Student: The target is a CRISPR-associated protein from Methanomicrobiales.

Target sequence: MKDNKQKSKIIHFLLLGNSKEHINRVIEYYEIRNIVFFTSINLINENLEFIKDIKKKEINVLETVLLDPFEEKALENMTKKMLDAYSLYSNDGINHIIAGLTGGTNLMVLSMGMLCFSAGLKAHYVVNNENNDVITIDIFQNMVKNGDNIQIFKDLFKGEL

Starting minibinder: GLELIYRLIRHPNEVYSPEELIRMYEILIEVAKKNNIDRVTIQLIRGQLRNTREHAPTMTPIEALGYAAYILGLVREIRRQLREQRRRQ

The predicted pose of the binder on its target:
């Protein structure tokens, strides 16, 4: 590898919706310095001031990706945008992408979870409790741990692949 | 070589070691880069390589079968893209 002079970054893909408390919580918890925000088109104007405030904290907001969770092919289109962002910001594997699963609409969370499964990304979730506890989730690893019930694994045991 | 990938294709139900699974990802990245496979696909493989390395110390046989199944799916996707490239040439 000839990329040892490039600095590896940890970049958090965060869903930005109406609630902002979980964003501040994970920034503090992980000492986040690099963010890609994903926000719905209907909330972008309402989120501009918050994004400015984040930038004032010397946090690198690499991009704010606009999503439309209300259109007919919302899941497909949002998943494509997340995959494209992942491909871009992974920087040939130099960067470590971690995803947030808190915030946004249910379809935004589902789309981000599909990215986490496909790319094996670690994710975090902020529990809605008094302490706003942060938990780490590994969607792919959790799926393979429970492989006995997955039809793909059953087919593999039978040699049908 | 590709010998380890061919072994996976012929013996998809074998419990491969974490080191063998890691090597399979490395081979697929090299093959994908050499053959102009879609960049998104390459980055998915790189992400899964990191995941596999992180879990290698504690990997169980059931987990190893799951990783191998996903790698076989990646092999099939790379083959699909290679066929698409050949059709256009």
């Amino acid at each position: 590898m000839k990329d040892n002079k490039q600095k590896s970054k940890i970049i958090h893909f965060l869903l930005l919706g109406n609630s902002k408390e979980h964003i501040n919580r994970v920034i503090e918890y992980y000492e986040i310095r690099n963010i890609v925000f994903f926000t719905s088109i209907n909330l972008i104007n309402e989120n501009l001031e918050f994004i400015k405030d984040i930038k004032k904290k010397e946090i690198n907001v690499l991009e704010t990706v606009l999503l439309d969770p209300f259109e007919e092919k919302a899941l497909e289109n949002m998943t494509k945008k997340m995959l494209d962002a992942y491909s871009l910001y992974s920087n040939d594997g130099i960067n470590h992408i971690i995803a947030g699963l808190t915030g946004g609409t249910n379809l935004m969370v589902l789309s981000m979870g599909m990215l986490c499964f496909s790319a094996g990304l670690k994710a975090h979730y902020v529990v809605n409790n008094e302490n706003n506890d942060v938990i780490t989730i590994d969607i792919f690893q959790n799926m393979v741990k429970n492989g006995d019930n997955i039809q793909i694994f059953k087919d593999l045991f039978k040699g049908e692949l | 070589g590709l010998e380890l990938i061919y072994r996976l294709i012929r013996h998809p139900n074998e419990v491969y070691s974490p080191e063998e699974l890691i090597r399979m990802y490395e081979i697929l990245i090299e093959v994908a880069k050499k053959n102009n496979i879609d960049r998104v696909t390459i980055q998915l493989i790189r992400g899964q390589l990191r995941n596999t390395r992180e879990h290698a110390p504690t990997m169980t046989p059931i987990e190893a079968l799951g990783y191998a199944a996903y790698i076989l799916g990646l092999v099939r996707e790379i083959r699909r893209q290679l066929r698409e490239q050949r059709r256009r040439q």

Tutor: All structures and binding effects discussed here are computed predictions, not measurements.

Student: In the first round, how does the binder mutation Gln43Lys alter the interaction?

Tutor: The predicted interaction is greatly diminished. Gln43, on the binder's third helix, hydrogen-bonds to the target's Ser90, Asp92 and Gly93 backbone. Lysine trades those bonds for a salt bridge to Asp92 and a bond to the Ser87 backbone, while binder Gln48 loses its hold on target Phe117 and Ala119. The original network seems worth more than the charge pair.

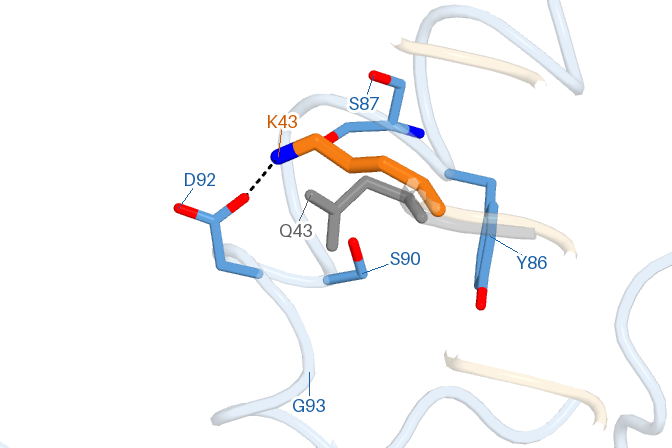
Gln43Lys beside target Tyr86, Ser90 and Asp92, with the old side chain gray, the new one orange and target residues blue. The close-ups each come from a single predicted structure, whose polar contacts are dashed; only those that persist from model to model count as bonds in the text.

Student: Does Glu54Lys with Tyr67His weaken or strengthen the association?

Tutor: It weakens it sharply in the model. Position 54 loses its salt bridge to target Lys122, and binder Asn51 loses hydrogen bonds to target Gly120 and Asp138. His67, on the fourth helix, touches target Phe140 as tyrosine did. Either mutation could be responsible.

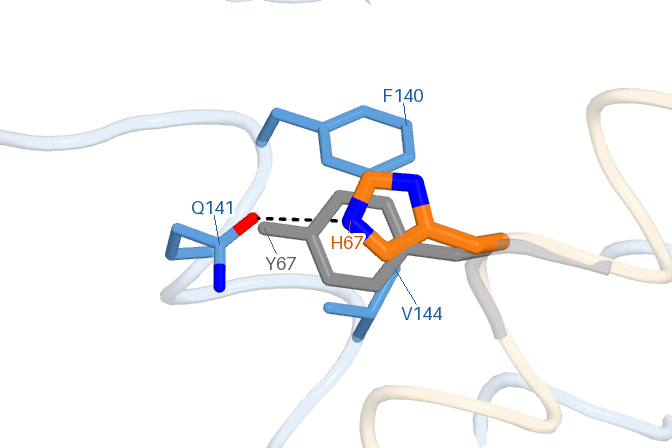
Tyr67His with target Phe140, Gln141 and Val144.

Student: Which way does Arg76Asn shift affinity?

Tutor: Neither way; predicted affinity is about the same. Arginine rests against the target's terminal Leu161, whereas the shorter asparagine finds no lasting partner, so that contact looks dispensable. The starting design remains the incumbent.

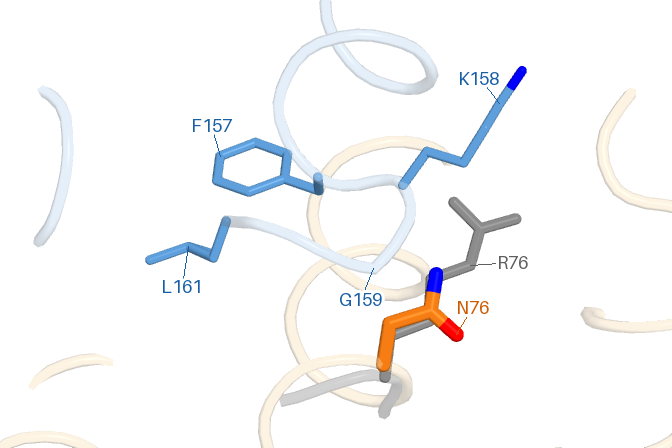
Arg76Asn near target Phe157 and Leu161.

Student: Would you expect Glu63Ser with Tyr67Met to destabilise the complex?

Tutor: Yes, severely, by prediction. Glu63 hydrogen-bonds to target Gln141 and lies against Val144 and Lys145, all of which serine scarcely reaches. Met67 keeps the contact with target Phe140. Lost reach at 63 is a plausible cause, but the pair does not isolate it.

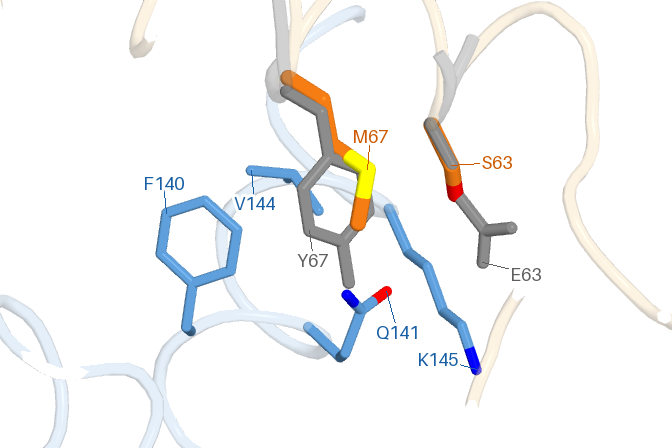
Glu63Ser and Tyr67Met with target Phe140, Gln141, Val144 and Lys145.

Student: What does Tyr70Phe do to the interaction?

Tutor: It leaves the modelled interaction essentially unaltered, so it is not kept. Removing the hydroxyl costs a hydrogen bond to the target's Ser118 backbone, but the ring still meets Ser118 and Phe140 and adds Phe117. The ring appears to matter more than the hydroxyl.

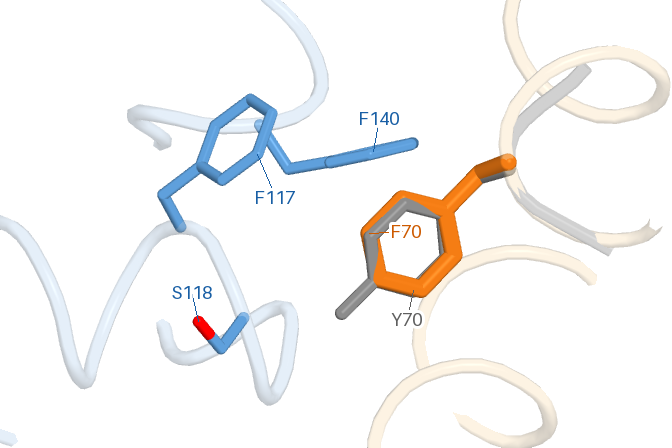
Tyr70Phe among target Phe117, Ser118 and Phe140.

Student: Is the association stronger or weaker with Gly47Asn?

Tutor: It is predicted to be far weaker. Gly47 lies close to target Tyr86, Ala119 and Gly120, only grazing them. With asparagine, no reliable bound arrangement emerges, so there are no new contacts to compare. There may be no room for that side chain.

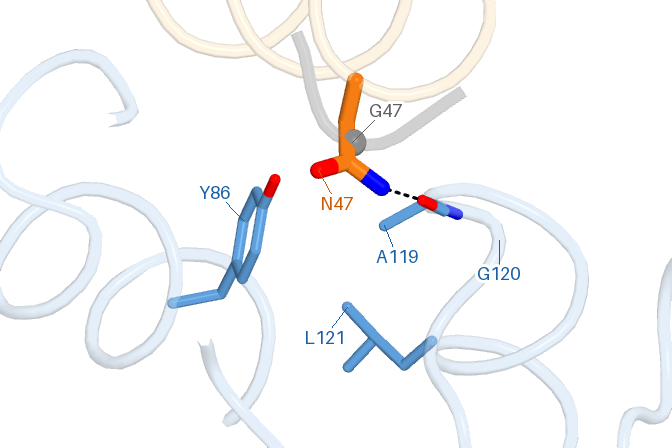
Gly47Asn beside target Tyr86, Ala119 and Gly120.

Student: Where does Leu72Gln move affinity?

Tutor: Computed affinity hardly moves. Leucine has a hydrophobic contact with target Leu161, which polar glutamine gives up. As with position 76, touching the target's tail seems to count for little.

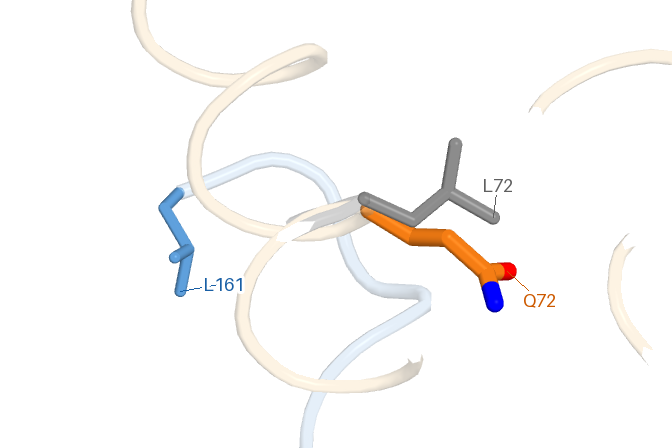
Leu72Gln near target Leu161.

Student: Would Asn51Gln with Leu65Phe destabilise the complex?

Tutor: Yes, it is likely destabilised. The longer Gln51 keeps the hydrogen bond to target Asp138 but loses the one to the Gly120 backbone. Leu65 only brushes target Phe157, and phenylalanine only brushes Gly147, so the extra bulk gains little packing. The blame cannot be divided.

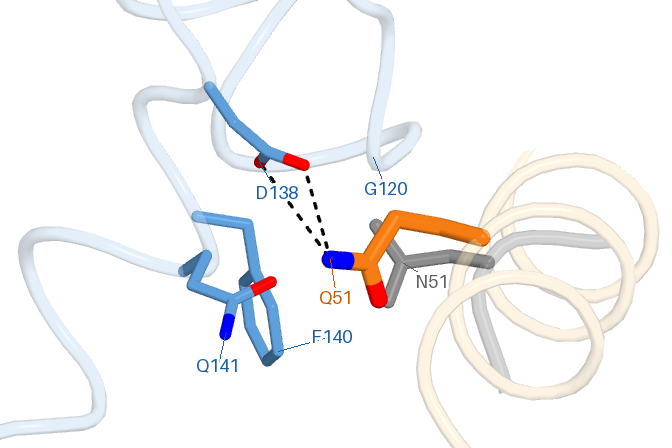
Asn51Gln with target Gly120, Asp138, Phe140 and Gln141.

Student: How does Leu44Asn change the interaction?

Tutor: The predicted interaction is diminished. Leucine nestles against target Tyr86, Ser118 and Ala119, and asparagine keeps only the last two. Binder Gln48 and Tyr70 also lose hydrogen bonds to the target backbone at Phe117 and Ser118, respectively. A polar amide probably suits this spot less than a hydrophobic side chain.

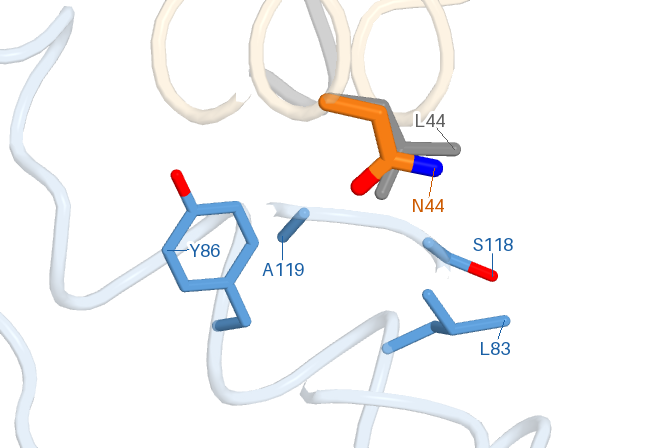
Leu44Asn with target Leu83, Tyr86, Ser118 and Ala119.

Student: Does Gly66Leu weaken or strengthen the association?

Tutor: It weakens it greatly in the prediction. Glycine makes only glancing contact with target Phe140, Val144 and Phe153. Leucine presses on the last two, but binder Glu63 loses its hydrogen bond to target Gln141. The added bulk may stop the fourth helix from seating closely.

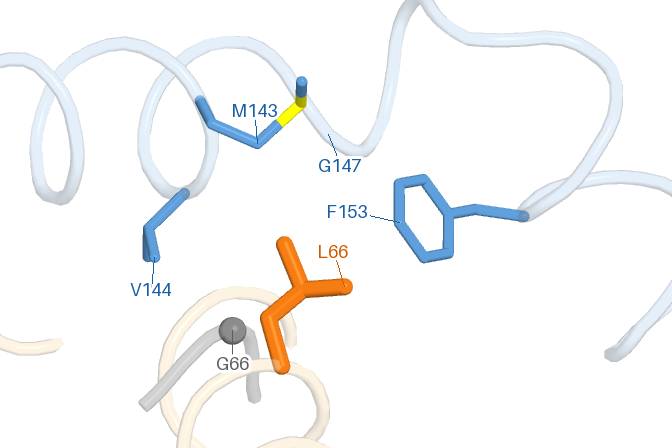
Gly66Leu near target Met143, Val144 and Phe153.

Student: Predict the direction in which Gln43Glu shifts affinity.

Tutor: Upward; affinity likely rises, and this becomes the incumbent. Glutamate has nearly glutamine's shape, retains the bonds to target Ser90 and Gly93, and now bonds to the Asp92 backbone. It sits near Asp92's like charge, but binder Arg46 gains a salt bridge to that residue. Considering lysine's result too, accepting hydrogen bonds from this loop seems more useful here than complementing its charge.

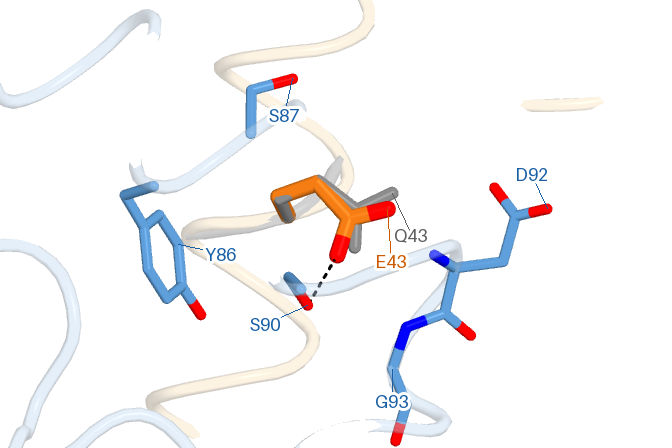
Gln43Glu with target Tyr86, Ser90, Asp92 and Gly93.

Student: Would you expect Glu54Thr to destabilise this new complex?

Tutor: No, stability likely stays the same, and the incumbent stands. Threonine gives up the salt bridge to target Lys122 but removes a like charge near Asp138. Binder Asn51 loses its bonds to target Gly120 and Asp138, while binder Arg50, His55 and Tyr67 gain others. So those losses alone may not explain the earlier drop with Glu54Lys and Tyr67His.

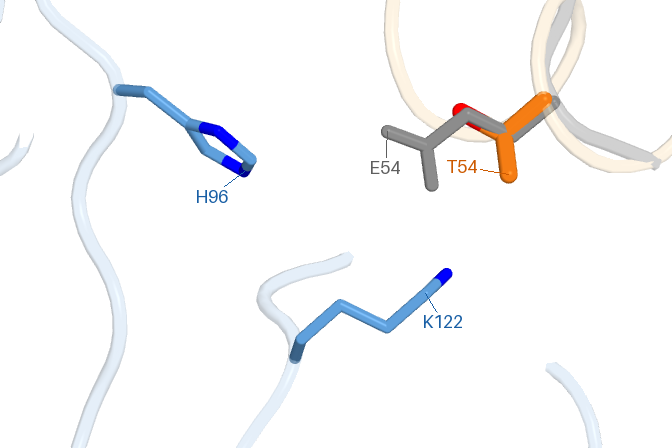
Glu54Thr near target His96 and Lys122.

Student: How does Arg46His alter the interaction?

Tutor: The modelled interaction is enhanced, and His46 joins Glu43 in the incumbent. Histidine replaces arginine's salt bridge to target Asp92 with a hydrogen bond, keeps the backbone bond, and adds packing against Gly93. Binder Lys33 now pairs with Asp92. The compact ring may fit the loop better while another residue supplies the charge.

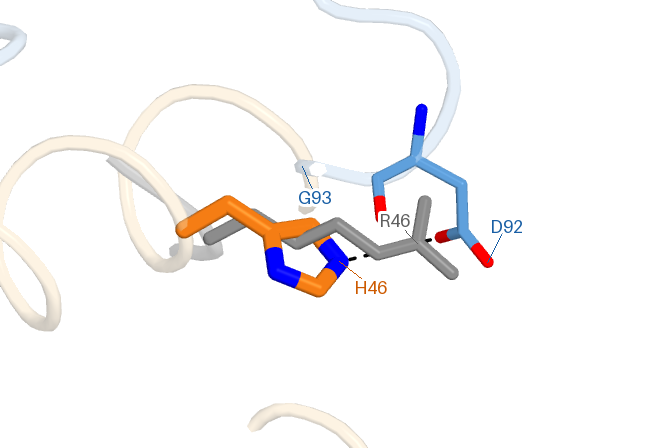
Arg46His against target Asp92 and Gly93.

Student: Does Val75Trp with Arg76Phe strengthen or weaken the association?

Tutor: Neither, according to the prediction, so both are dropped. Position 75 has no stable contact as valine or tryptophan. Phe76 adds target Phe157 to arginine's contact with Leu161, while binder Tyr67 loses touch with target Val144. Extra aromatic surface near the tail brings no evident benefit.

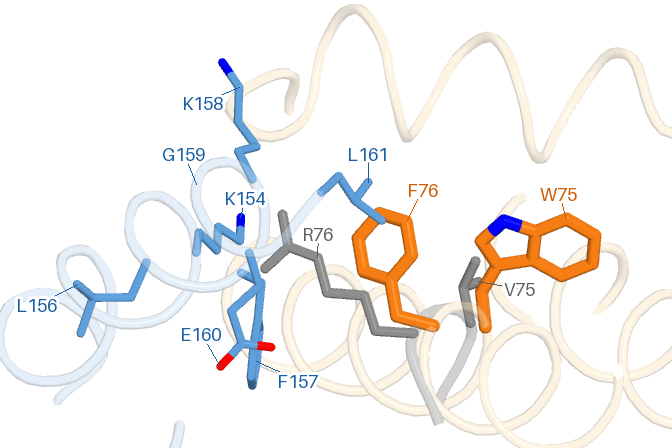
Arg76Phe and Val75Trp near target Phe157, Glu160 and Leu161.

Student: Which way does affinity go with Leu44Ile and Tyr67Arg?

Tutor: Predicted affinity goes up, and both enter the incumbent. Ile44 stays on target Ser118 and Ala119 but leaves Tyr86, as asparagine did, which suggests hydrophobic character matters more than that contact. Arg67 gives up target Val144, keeps Phe140 and hydrogen-bonds to Gln141. Binder Ile62 and Leu65 also settle against target Ile150. Neither mutation can take the credit alone.

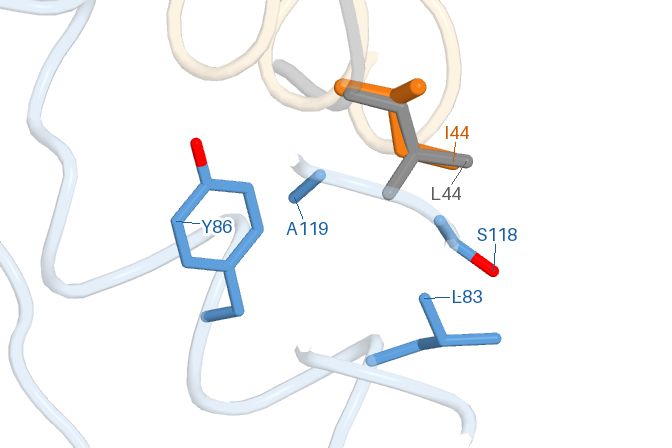
Leu44Ile with target Tyr86, Ser118 and Ala119.

Student: Would Arg67Tyr with Tyr70Met destabilise the complex?

Tutor: Yes, that is the expected result, so neither is kept. Restoring Tyr67 regains target Val144 but forfeits the Gln141 bond. Met70 touches target Phe117 and Phe140 yet loses tyrosine's packing and hydrogen bond at Ser118. Binder Gln48 again loses contacts with target Phe117 and Ala119. Both mutations could contribute.

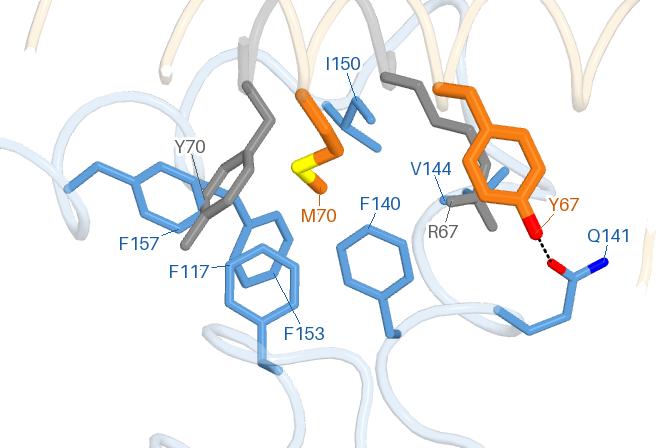
Tyr70Met and Arg67Tyr with target Phe117, Phe140, Gln141 and Val144.

Student: What effect does Arg39Lys with Ile42Leu have on the interaction?

Tutor: The computed interaction is about unaltered, and the incumbent stays. Lys39 preserves arginine's salt bridge to target Asp92, which position 42 hardly reaches with either side chain. Binder Lys33 and His46 each lose a bond to Asp92, while binder Arg50 and Arg83 gain bonds to target Gly93 and Glu160. These changes may cancel.

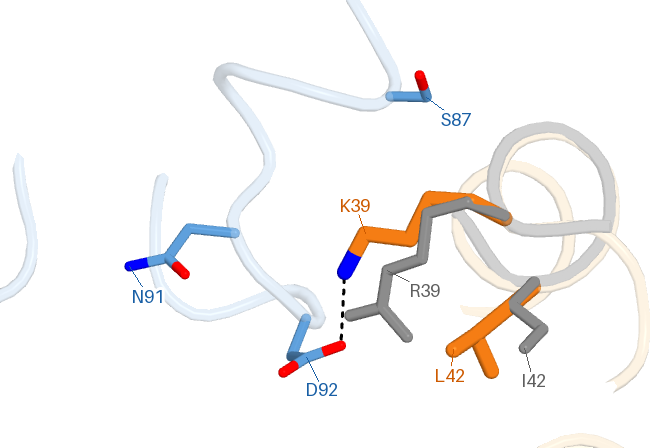
Arg39Lys and Ile42Leu near target Ser87, Asn91 and Asp92.

Student: Which design is best overall?

Tutor: The one carrying Gln43Glu, Leu44Ile, Arg46His and Tyr67Arg. It is predicted to bind far better than the start, with a confidently modelled interface.

Final sequence: GLELIYRLIRHPNEVYSPEELIRMYEILIEVAKKNNIDRVTIEIIHGQLRNTREHAPTMTPIEALGRAAYILGLVREIRRQLREQRRRQ

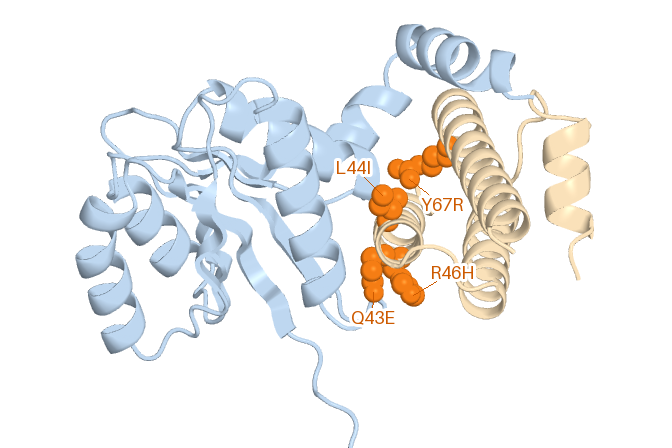
The final complex, with the target pale blue, the binder pale orange and the side chains that differ from the start as orange spheres.

Student: What does this target want from a binder?

Tutor: The predictions favor close contact through the third and fourth helices. At the target's Ser90 to Gly93 stretch, they favor glutamate at binder position 43 and histidine at 46, with basic residues at 33 and 39 pairing with Asp92.

Against target Phe117 to Gly120, they favor a hydrophobic residue at 44 and glycine at 47. Binder Gln48 is never mutated, but its backbone-directed bonds look important, since each round that loses one fares worse.

Around target Phe140 to Val144, they favor glycine at 66 and an aromatic ring at 70. The best design also has Asn51, Glu63 and Arg67, though the evidence for these comes from paired mutations.

They disfavor lysine at 43, asparagine at 44, and added bulk at either glycine. Positions 72, 75 and 76, near the target's tail, tolerate the changes tried but show no predicted gain.